Client: The target is the Ada DNA repair metal-binding domain-containing protein from Thermodesulfobacteriota, possibly just one domain of it.

Target sequence: MQPRRNYPTRYLGDANPNRKRHVHDLANEKPSCAIHAIEWAHNAVTFGTKEEAYAAGYTPCVFCMPYERGAD

Starting nanobody: EVQLVESGGGLVQTGDSLRLSCAASGSTSGISIMAWFRQAPGKQRELVARVFSDGSTRYADFAKVRFTISRDTAKQTVYLQMSSLRPEDTAVYYCAVFAKDDPYWGQGTQVTVSS

Predicted complex (target, then binder):
Amino acid sequence: MQPRRNYPTRYLGDANPNRKRHVHDLANEKPSCAIHAIEWAHNAVTFGTKEEAYAAGYTPCVFCMPYERGAD
Amino acid sequence: EVQLVESGGGLVQTGDSLRLSCAASGSTSGISIMAWFRQAPGKQRELVARVFSDGSTRYADFAKVRFTISRDTAKQTVYLQMSSLRPEDTAVYYCAVFAKDDPYWGQGTQVTVSS
């Protein structure tokens, strides 16, 4: 069992300039999301809704948001 | 619990075709998405294609022209037809299913495309 994250919002974006910017659903986090790497790199940004993340140019992560048609 | 068994990988030449299969067994009635991923050495695992329970499909950009995903719902088997294979398609190909919120993974099948 993975430890729960302690963020004020459900959605976490990876602002890494060298990779595709994914948004993750922390209520459904998977090991493949590699949230620890996002945190270690200080790239975490938060969103209250997935729609806010999409408007900011983030793409749903297929591992924790597999039902989103645009996920990759 | 879902168990996945991939098959169909191997060593082929540039331009060849290959069909991968993945059979799901166990508690399969909750499967809503069946998918193929691939992982080349030193790269992150990447989505190739998904097929949804309504039969619709989605493809990564690199796969749209050359690869076709399909599903036999009676057998709970997903296929990946790969054509016009290139050396850059060399990877371990993984089958995945999503049942509710939990992904299940196969152990992978190696595809190697020689020039």
């Amino acid at each position: 069992m993975q430890p729960r994250r302690n963020y004020p919002t459900r959605y976490l974006g990876d602002a890494n300039p060298n990779r595709k910017r994914h948004v993750h659903d922390l209520a459904n986090e998977k090991p493949s999301c590699a949230i620890h790497a996002i945190e270690w790199a200080h790239n975490a940004v938060t969103f209250g809704t997935k729609e806010e993340a999409y408007a900011a140019g983030y793409t749903p992560c297929v591992f924790c948001m597999p039902y989103e048609r645009g996920a990759d | 619990e879902v168990q996945l068994v991939e098959s169909g990988g191997g060593l082929v030449q540039t331009g060849d075709s290959l069909r991968l299969s993945c059979a799901a067994s166990g508690s399969t009635s909750g499967i809503s998405i069946m998918a193929w991923f691939r992982q080349a050495p030193g790269k992150q695992r990447e989505l190739v294609a998904r097929v949804f329970s309504d039969g619709s499909t989605r493809y990564a950009d690199f796969a749209k022209v050359r690869f076709t995903i399909s599903r036999d719902t009676a057998k709970q088997t997903v296929y990946l037809q790969m054509s016009s294979l290139r050396p850059e398609d060399t990877a371990v190909y993984y089958c995945a299913v999503f049942a509710k919120d939990d992904p299940y993974w196969g152990q992978g099948t190696q595809v190697t495309v020689s020039s």

Consultant: All the structures and outcomes here are computed predictions, and none has been tested by experiment.

Client: Numbering each chain sequentially, the first round makes R50L in the nanobody's CDR2 and A99L in its CDR3. What happens?

Consultant: The variant ranks lower, so the starting nanobody remains the working design. Binder R50 hydrogen bonds to the backbone of the target's P66, E68, R69 and A71, while A99 only grazes target Y67. The variant has no reliable placement on the target. Leucine lacks arginine's hydrogen-bond donors, which is a plausible cause, though both replacements arrive together.

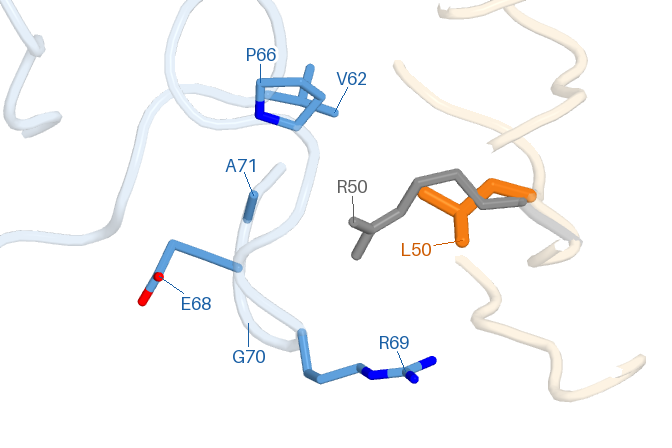
R50L overlaid on the earlier pose near target V62, P66 and E68 to A71, with the old side chain gray, the new one orange and target residues blue. Throughout, dashed lines are the polar contacts of just the one model drawn; the discussion ignores those that don't recur across predictions.

Client: What does D101E do in CDR3?

Consultant: The predicted effect is about neutral, and it isn't kept. D101 rests against target N28 and makes a backbone hydrogen bond with target K30. Glutamate, one carbon longer, packs against N28 and Y67 of the target, hydrogen bonds to N28, and has a backbone hydrogen bond with Y67 in place of K30. The contacts rearrange without a clear advantage.

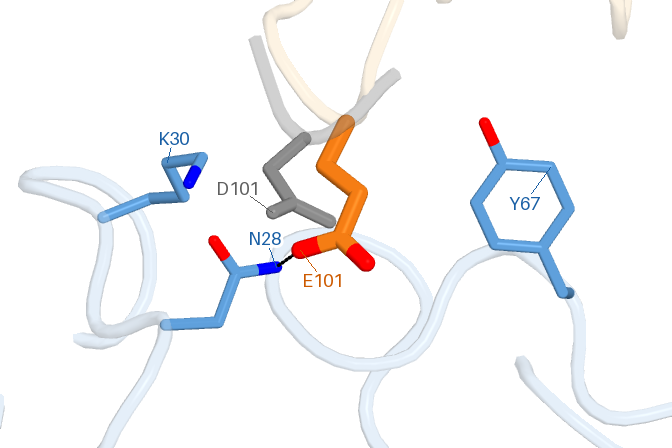
D101E with target N28, K30 and Y67.

Client: And D101S together with its neighbor D102N?

Consultant: The ranking is essentially unchanged, as is the working design. Serine gives up the contacts with target N28 and K30 and makes a backbone hydrogen bond with target Y67. Binder D102 has no consistent partner, whereas N102 hydrogen bonds to K30. Losses and gains may offset each other, and neither acid seems essential in this setting.

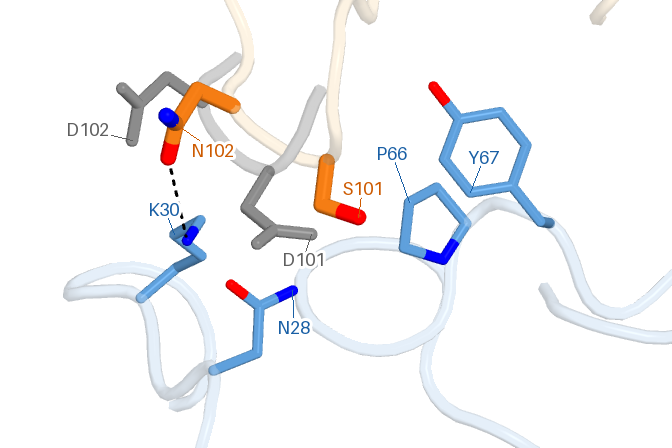
D101S and D102N with target N28, K30, P66 and Y67.

Client: How does S32K in CDR1 fare when paired with A99L?

Consultant: This pair ranks higher and becomes the working design. S32 hydrogen bonds to target Y67, while K32 packs against it, as lysine's long carbon chain can do with an aromatic ring. L99 only brushes Y67, like the alanine before it. Elsewhere, binder F52 gains packing with Y67, and binder D102 forms a salt bridge with target K30. Those indirect changes may contribute, but I can't divide the credit between the replacements.

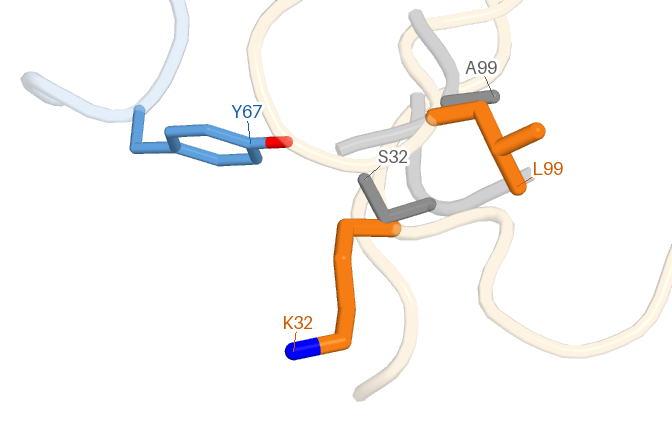
S32K and A99L with target Y67.

Client: What comes of K100G and D101L in CDR3?

Consultant: The predicted effect is positive, and both join the working design. Glycine keeps the backbone hydrogen bond that K100 makes with target Y67, so that contact needs no lysine side chain. L101 loses aspartate's backbone bond with target K30 but packs against target N28 and Y67. A nonpolar side chain may suit that spot, or glycine may let the loop settle more comfortably. The pair doesn't separate these explanations.

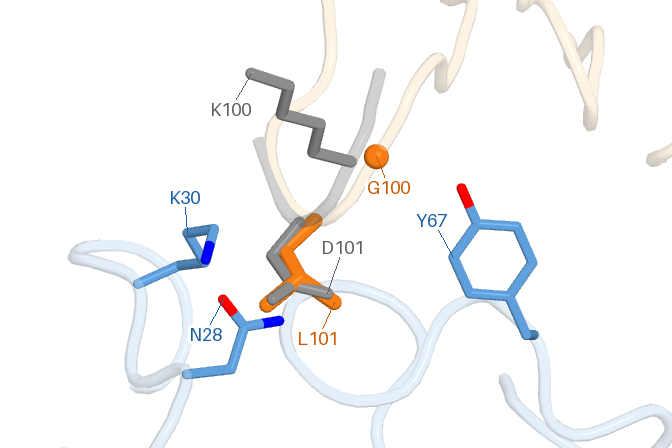
K100G and D101L with target N28, K30 and Y67.

Client: Suppose two aspartates become amides, with D54N in CDR2 and D102N in CDR3?

Consultant: That ranks far lower and is dropped. In the working design, D54 forms a salt bridge with target R69, and D102 with target K30. Asparagine is similar in size but uncharged, and the modelled binding arrangement becomes uncertain. Losing the charge pairs is a likely reason. D102N is tolerated alongside D101S earlier, but that design has no salt bridge at 102 to lose.

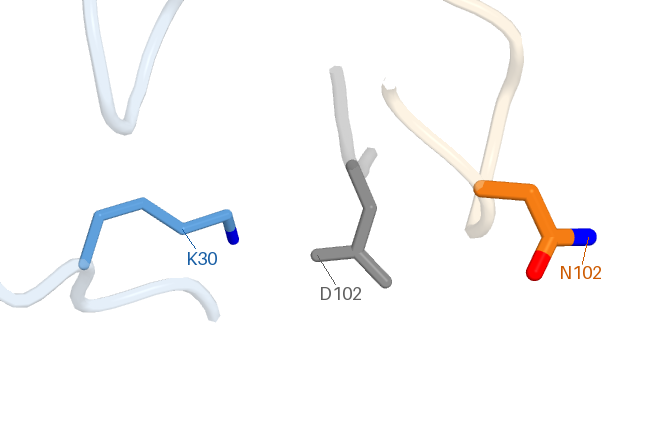
D102N overlaid on the earlier pose, with target K30.

Client: What about K32R with D54Y?

Consultant: The predicted effect is strongly negative, so neither is adopted. K32 lies against target Y67, and D54 pairs with target R69. Arginine preserves the positive charge at 32 with a broader tip, while tyrosine swaps the acid at 54 for a bulky neutral ring. No dependable pose emerges. I suspect the lost salt bridge, though the arginine could also contribute.

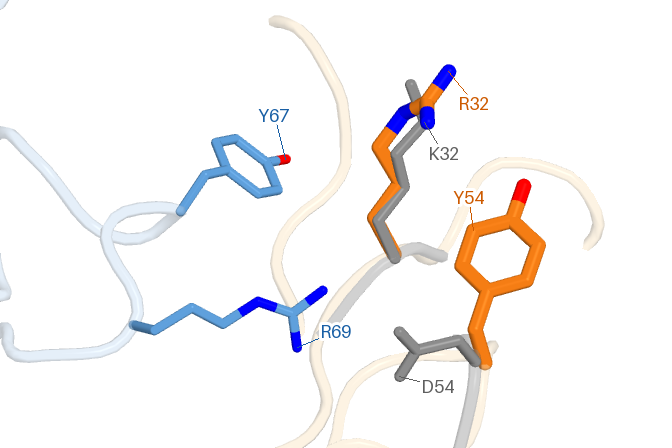
K32R and D54Y overlaid on the earlier pose, with target Y67 and R69.

Client: How does F98W in CDR3 compare?

Consultant: It ranks higher, and W98 is carried into the working design. Phenylalanine and tryptophan both pack against target P66, so the partner stays the same. Proline rings sit well against aromatic faces, and tryptophan's larger face may cover this one more fully. That reason is an inference, but the gain belongs to this single replacement.

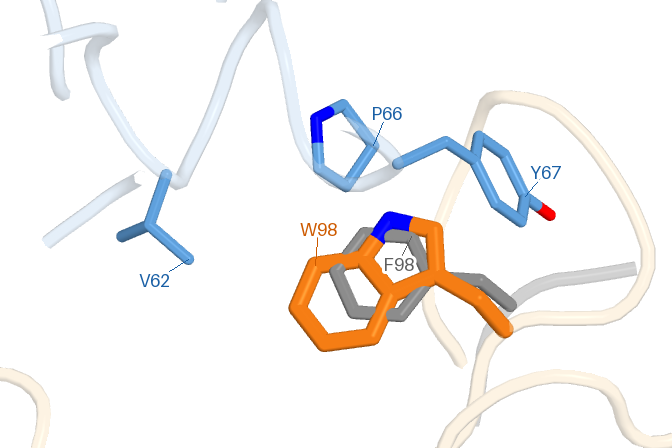
F98W with target V62, P66 and Y67.

Client: What is the result of R50E in CDR2?

Consultant: On its own, it has a large negative predicted effect and is discarded. R50 now packs against target V62 and A71, besides hydrogen bonding to the backbone of P66, E68, R69 and A71. With glutamate, the nanobody has no convincing position on the target. Arginine can donate hydrogen bonds to several backbone carbonyl oxygens at once, whereas a shorter, negatively charged side chain would probably be repelled by them.

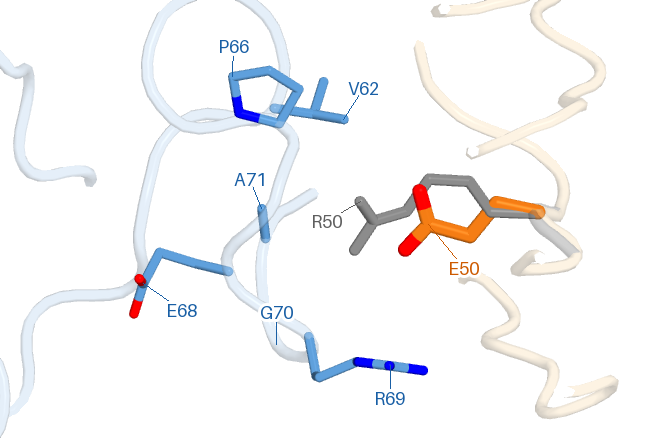
R50E overlaid on the earlier pose, with target V62, P66 and E68 to A71.

Client: And F52K in CDR2, combined with D102L?

Consultant: The combination ranks much lower, and the working design stands. F52 packs against target R69, and D102 pairs with target K30. Lysine would put a positive charge beside that arginine, while leucine cannot form a salt bridge. Either could do the damage, and the predicted complex is too uncertain to show new contacts.

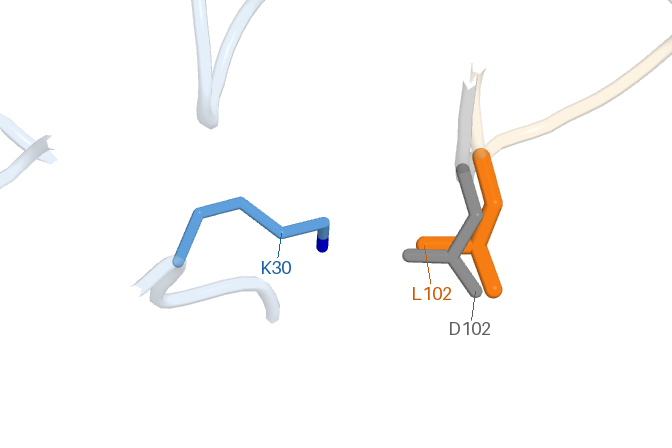
D102L overlaid on the earlier pose, with target K30.

Client: At the same positions, how do F52W and D102Q do?

Consultant: They rank far lower and aren't retained. W52 keeps phenylalanine's packing with target R69 and also reaches target Y67. Q102, however, makes only slight contact with target K30, where aspartate has a salt bridge. Losing that charge pair may outweigh the added packing, or the larger ring may itself fit poorly. Touching more target residues doesn't guarantee a better design.

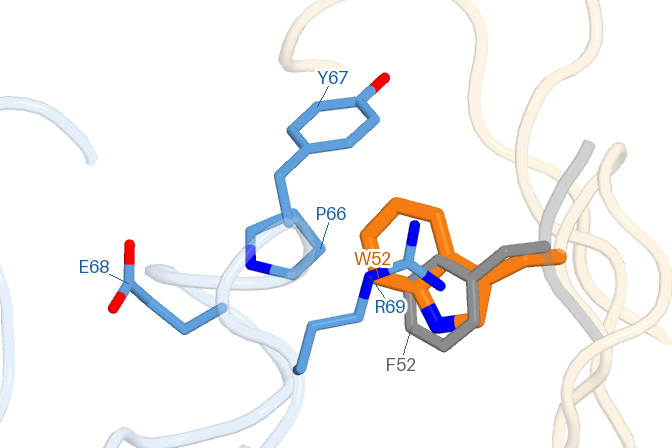
F52W with target P66, Y67, E68 and R69.

Client: What happens with F52Q and W98Y?

Consultant: The predicted effect is sharply negative, so F52 and W98 stay. Their rings pack against target R69 and P66 respectively. Glutamine removes the first ring, tyrosine makes the second smaller and adds a hydroxyl, and the variant's placement is unreliable. Since the similarly sized phenylalanine supports a pose at 98 earlier, I lean toward F52Q as the cause, without being able to isolate it.

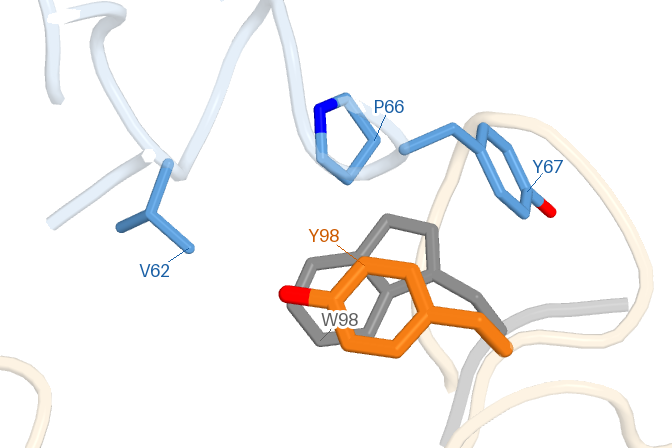
W98Y overlaid on the earlier pose, with target V62, P66 and Y67.

Client: How about R50I with W98L?

Consultant: This variant falls far lower in the ranking and is set aside, with no trustworthy pose. Isoleucine's side chain cannot reproduce R50's hydrogen bonds to the target backbone, and leucine lacks the flat face that W98 offers target P66. Both are hydrophobic, but that alone seems a poor substitute for the polar bonds and ring packing they displace.

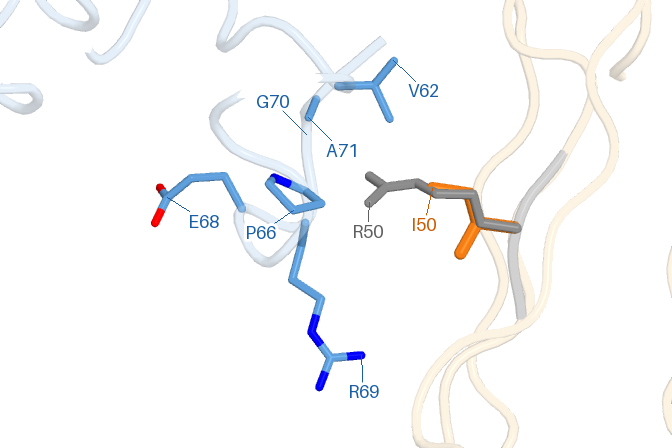
R50I overlaid on the earlier pose, with target V62, P66 and E68 to A71.

Client: Where does I33L in CDR1, together with D54Y, come out?

Consultant: Much lower, leaving the working design as it is. I33 nestles against target P66 and Y67, and leucine offers the same size with different branching. Tyrosine again removes the acid that pairs with target R69, and again the predicted arrangement is unresolved. D54Y is common to both rounds, so this says little about leucine at 33.

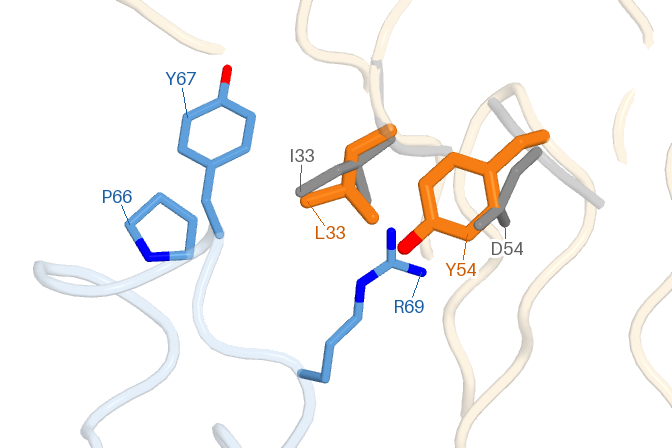
I33L and D54Y overlaid on the earlier pose, with target P66, Y67 and R69.

Client: What does D54E do by itself?

Consultant: Its predicted effect is strongly negative, and D54 is retained. Glutamate keeps the charge behind the salt bridge with target R69, yet no well-defined pose results. Charge alone is therefore not enough. The extra carbon may misplace the acid or disturb the CDR2 loop, which suggests that aspartate's geometry matters too.

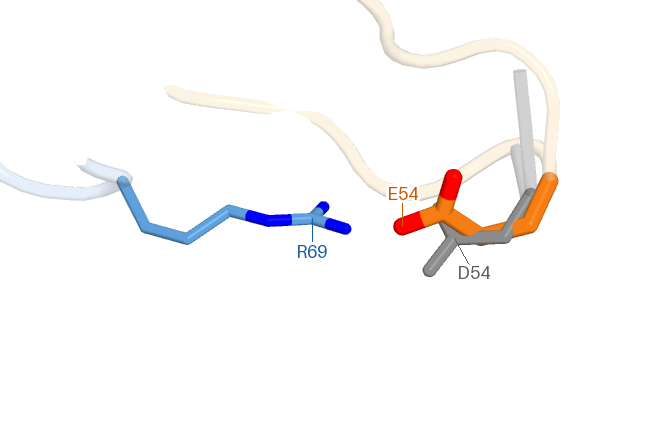
D54E overlaid on the earlier pose, with target R69.

Client: And L101V with D102L in CDR3?

Consultant: Together they rank far lower and are left out. L101 packs against target N28, which the shorter valine might struggle to reach, and leucine at 102 removes the charge facing target K30. The variant can't be positioned with confidence. Since that salt bridge appeared, every variant replacing D102 has fared badly, although always with a second replacement present.

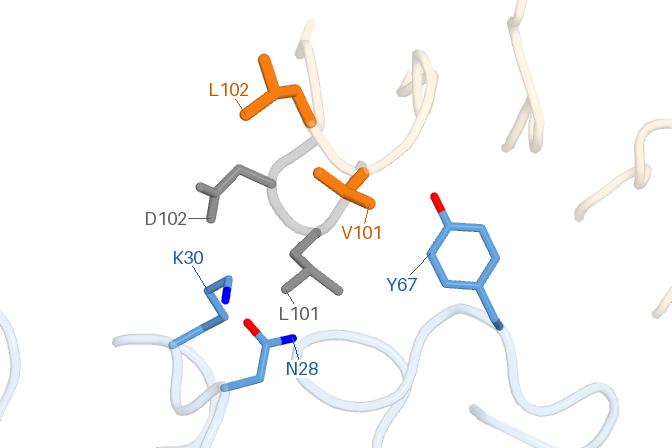
L101V and D102L overlaid on the earlier pose, with target N28, K30 and Y67.

Client: What follows from I33Q with F52I?

Consultant: A large negative predicted effect, so neither is taken forward. Glutamine puts a polar amide where I33 packs against target P66 and Y67, and isoleucine removes the ring that F52 lays against target R69. How this variant would sit is unclear. Poorer packing at either site could be responsible.

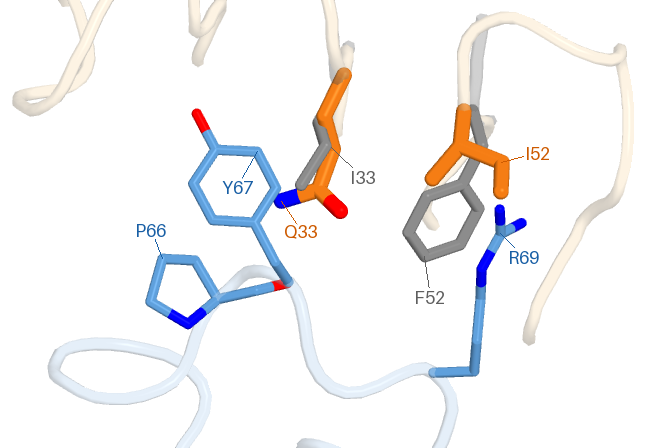
I33Q and F52I overlaid on the earlier pose, with target P66, Y67 and R69.

Client: Which design is best overall?

Consultant: The working design carrying S32K, F98W, A99L, K100G and D101L. It ranks far higher than the start, although its predicted interface is only moderately confident.

Final sequence: EVQLVESGGGLVQTGDSLRLSCAASGSTSGIKIMAWFRQAPGKQRELVARVFSDGSTRYADFAKVRFTISRDTAKQTVYLQMSSLRPEDTAVYYCAVWLGLDPYWGQGTQVTVSS

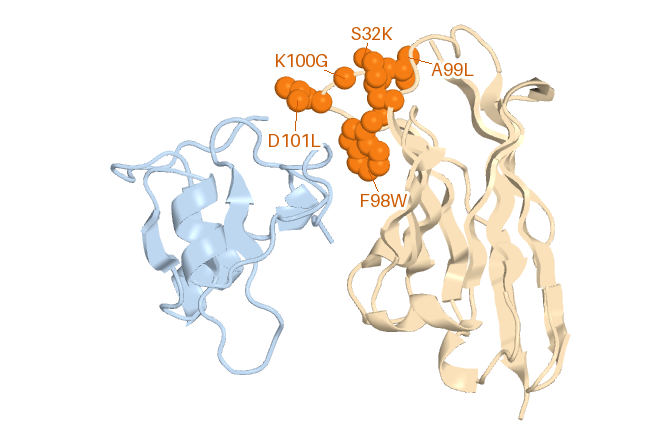
The whole final complex, with the target pale blue, the binder pale orange and side chains that differ from the start as orange spheres.

Client: So what does this target want from a binder?

Consultant: The predictions favor a close fit to the target's loops, especially the stretch from P66 to A71. In the binder's CDR2, they favor arginine at 50 to bond with that backbone, and a short acid at 54 to pair with target R69. Binder F52 and R58 also pack against R69, and S56 hydrogen bonds to it.

Around target P66 and Y67, the favored binder has a large aromatic face at 98, hydrophobic I33, the long chain of K32 and a backbone hydrogen bond from G100. Binder L101 packs against target N28, and an acid at 102 pairs with target K30. Framework residues F37, L47 and W105 supply hydrophobic contact with target V62 and F63, though no round changes them.

The predictions argue against replacing R50 or D54, even with glutamate at 54. Less directly, because the evidence comes from paired replacements, they discourage changing F52, shrinking W98 or neutralizing D102 once it pairs with target K30.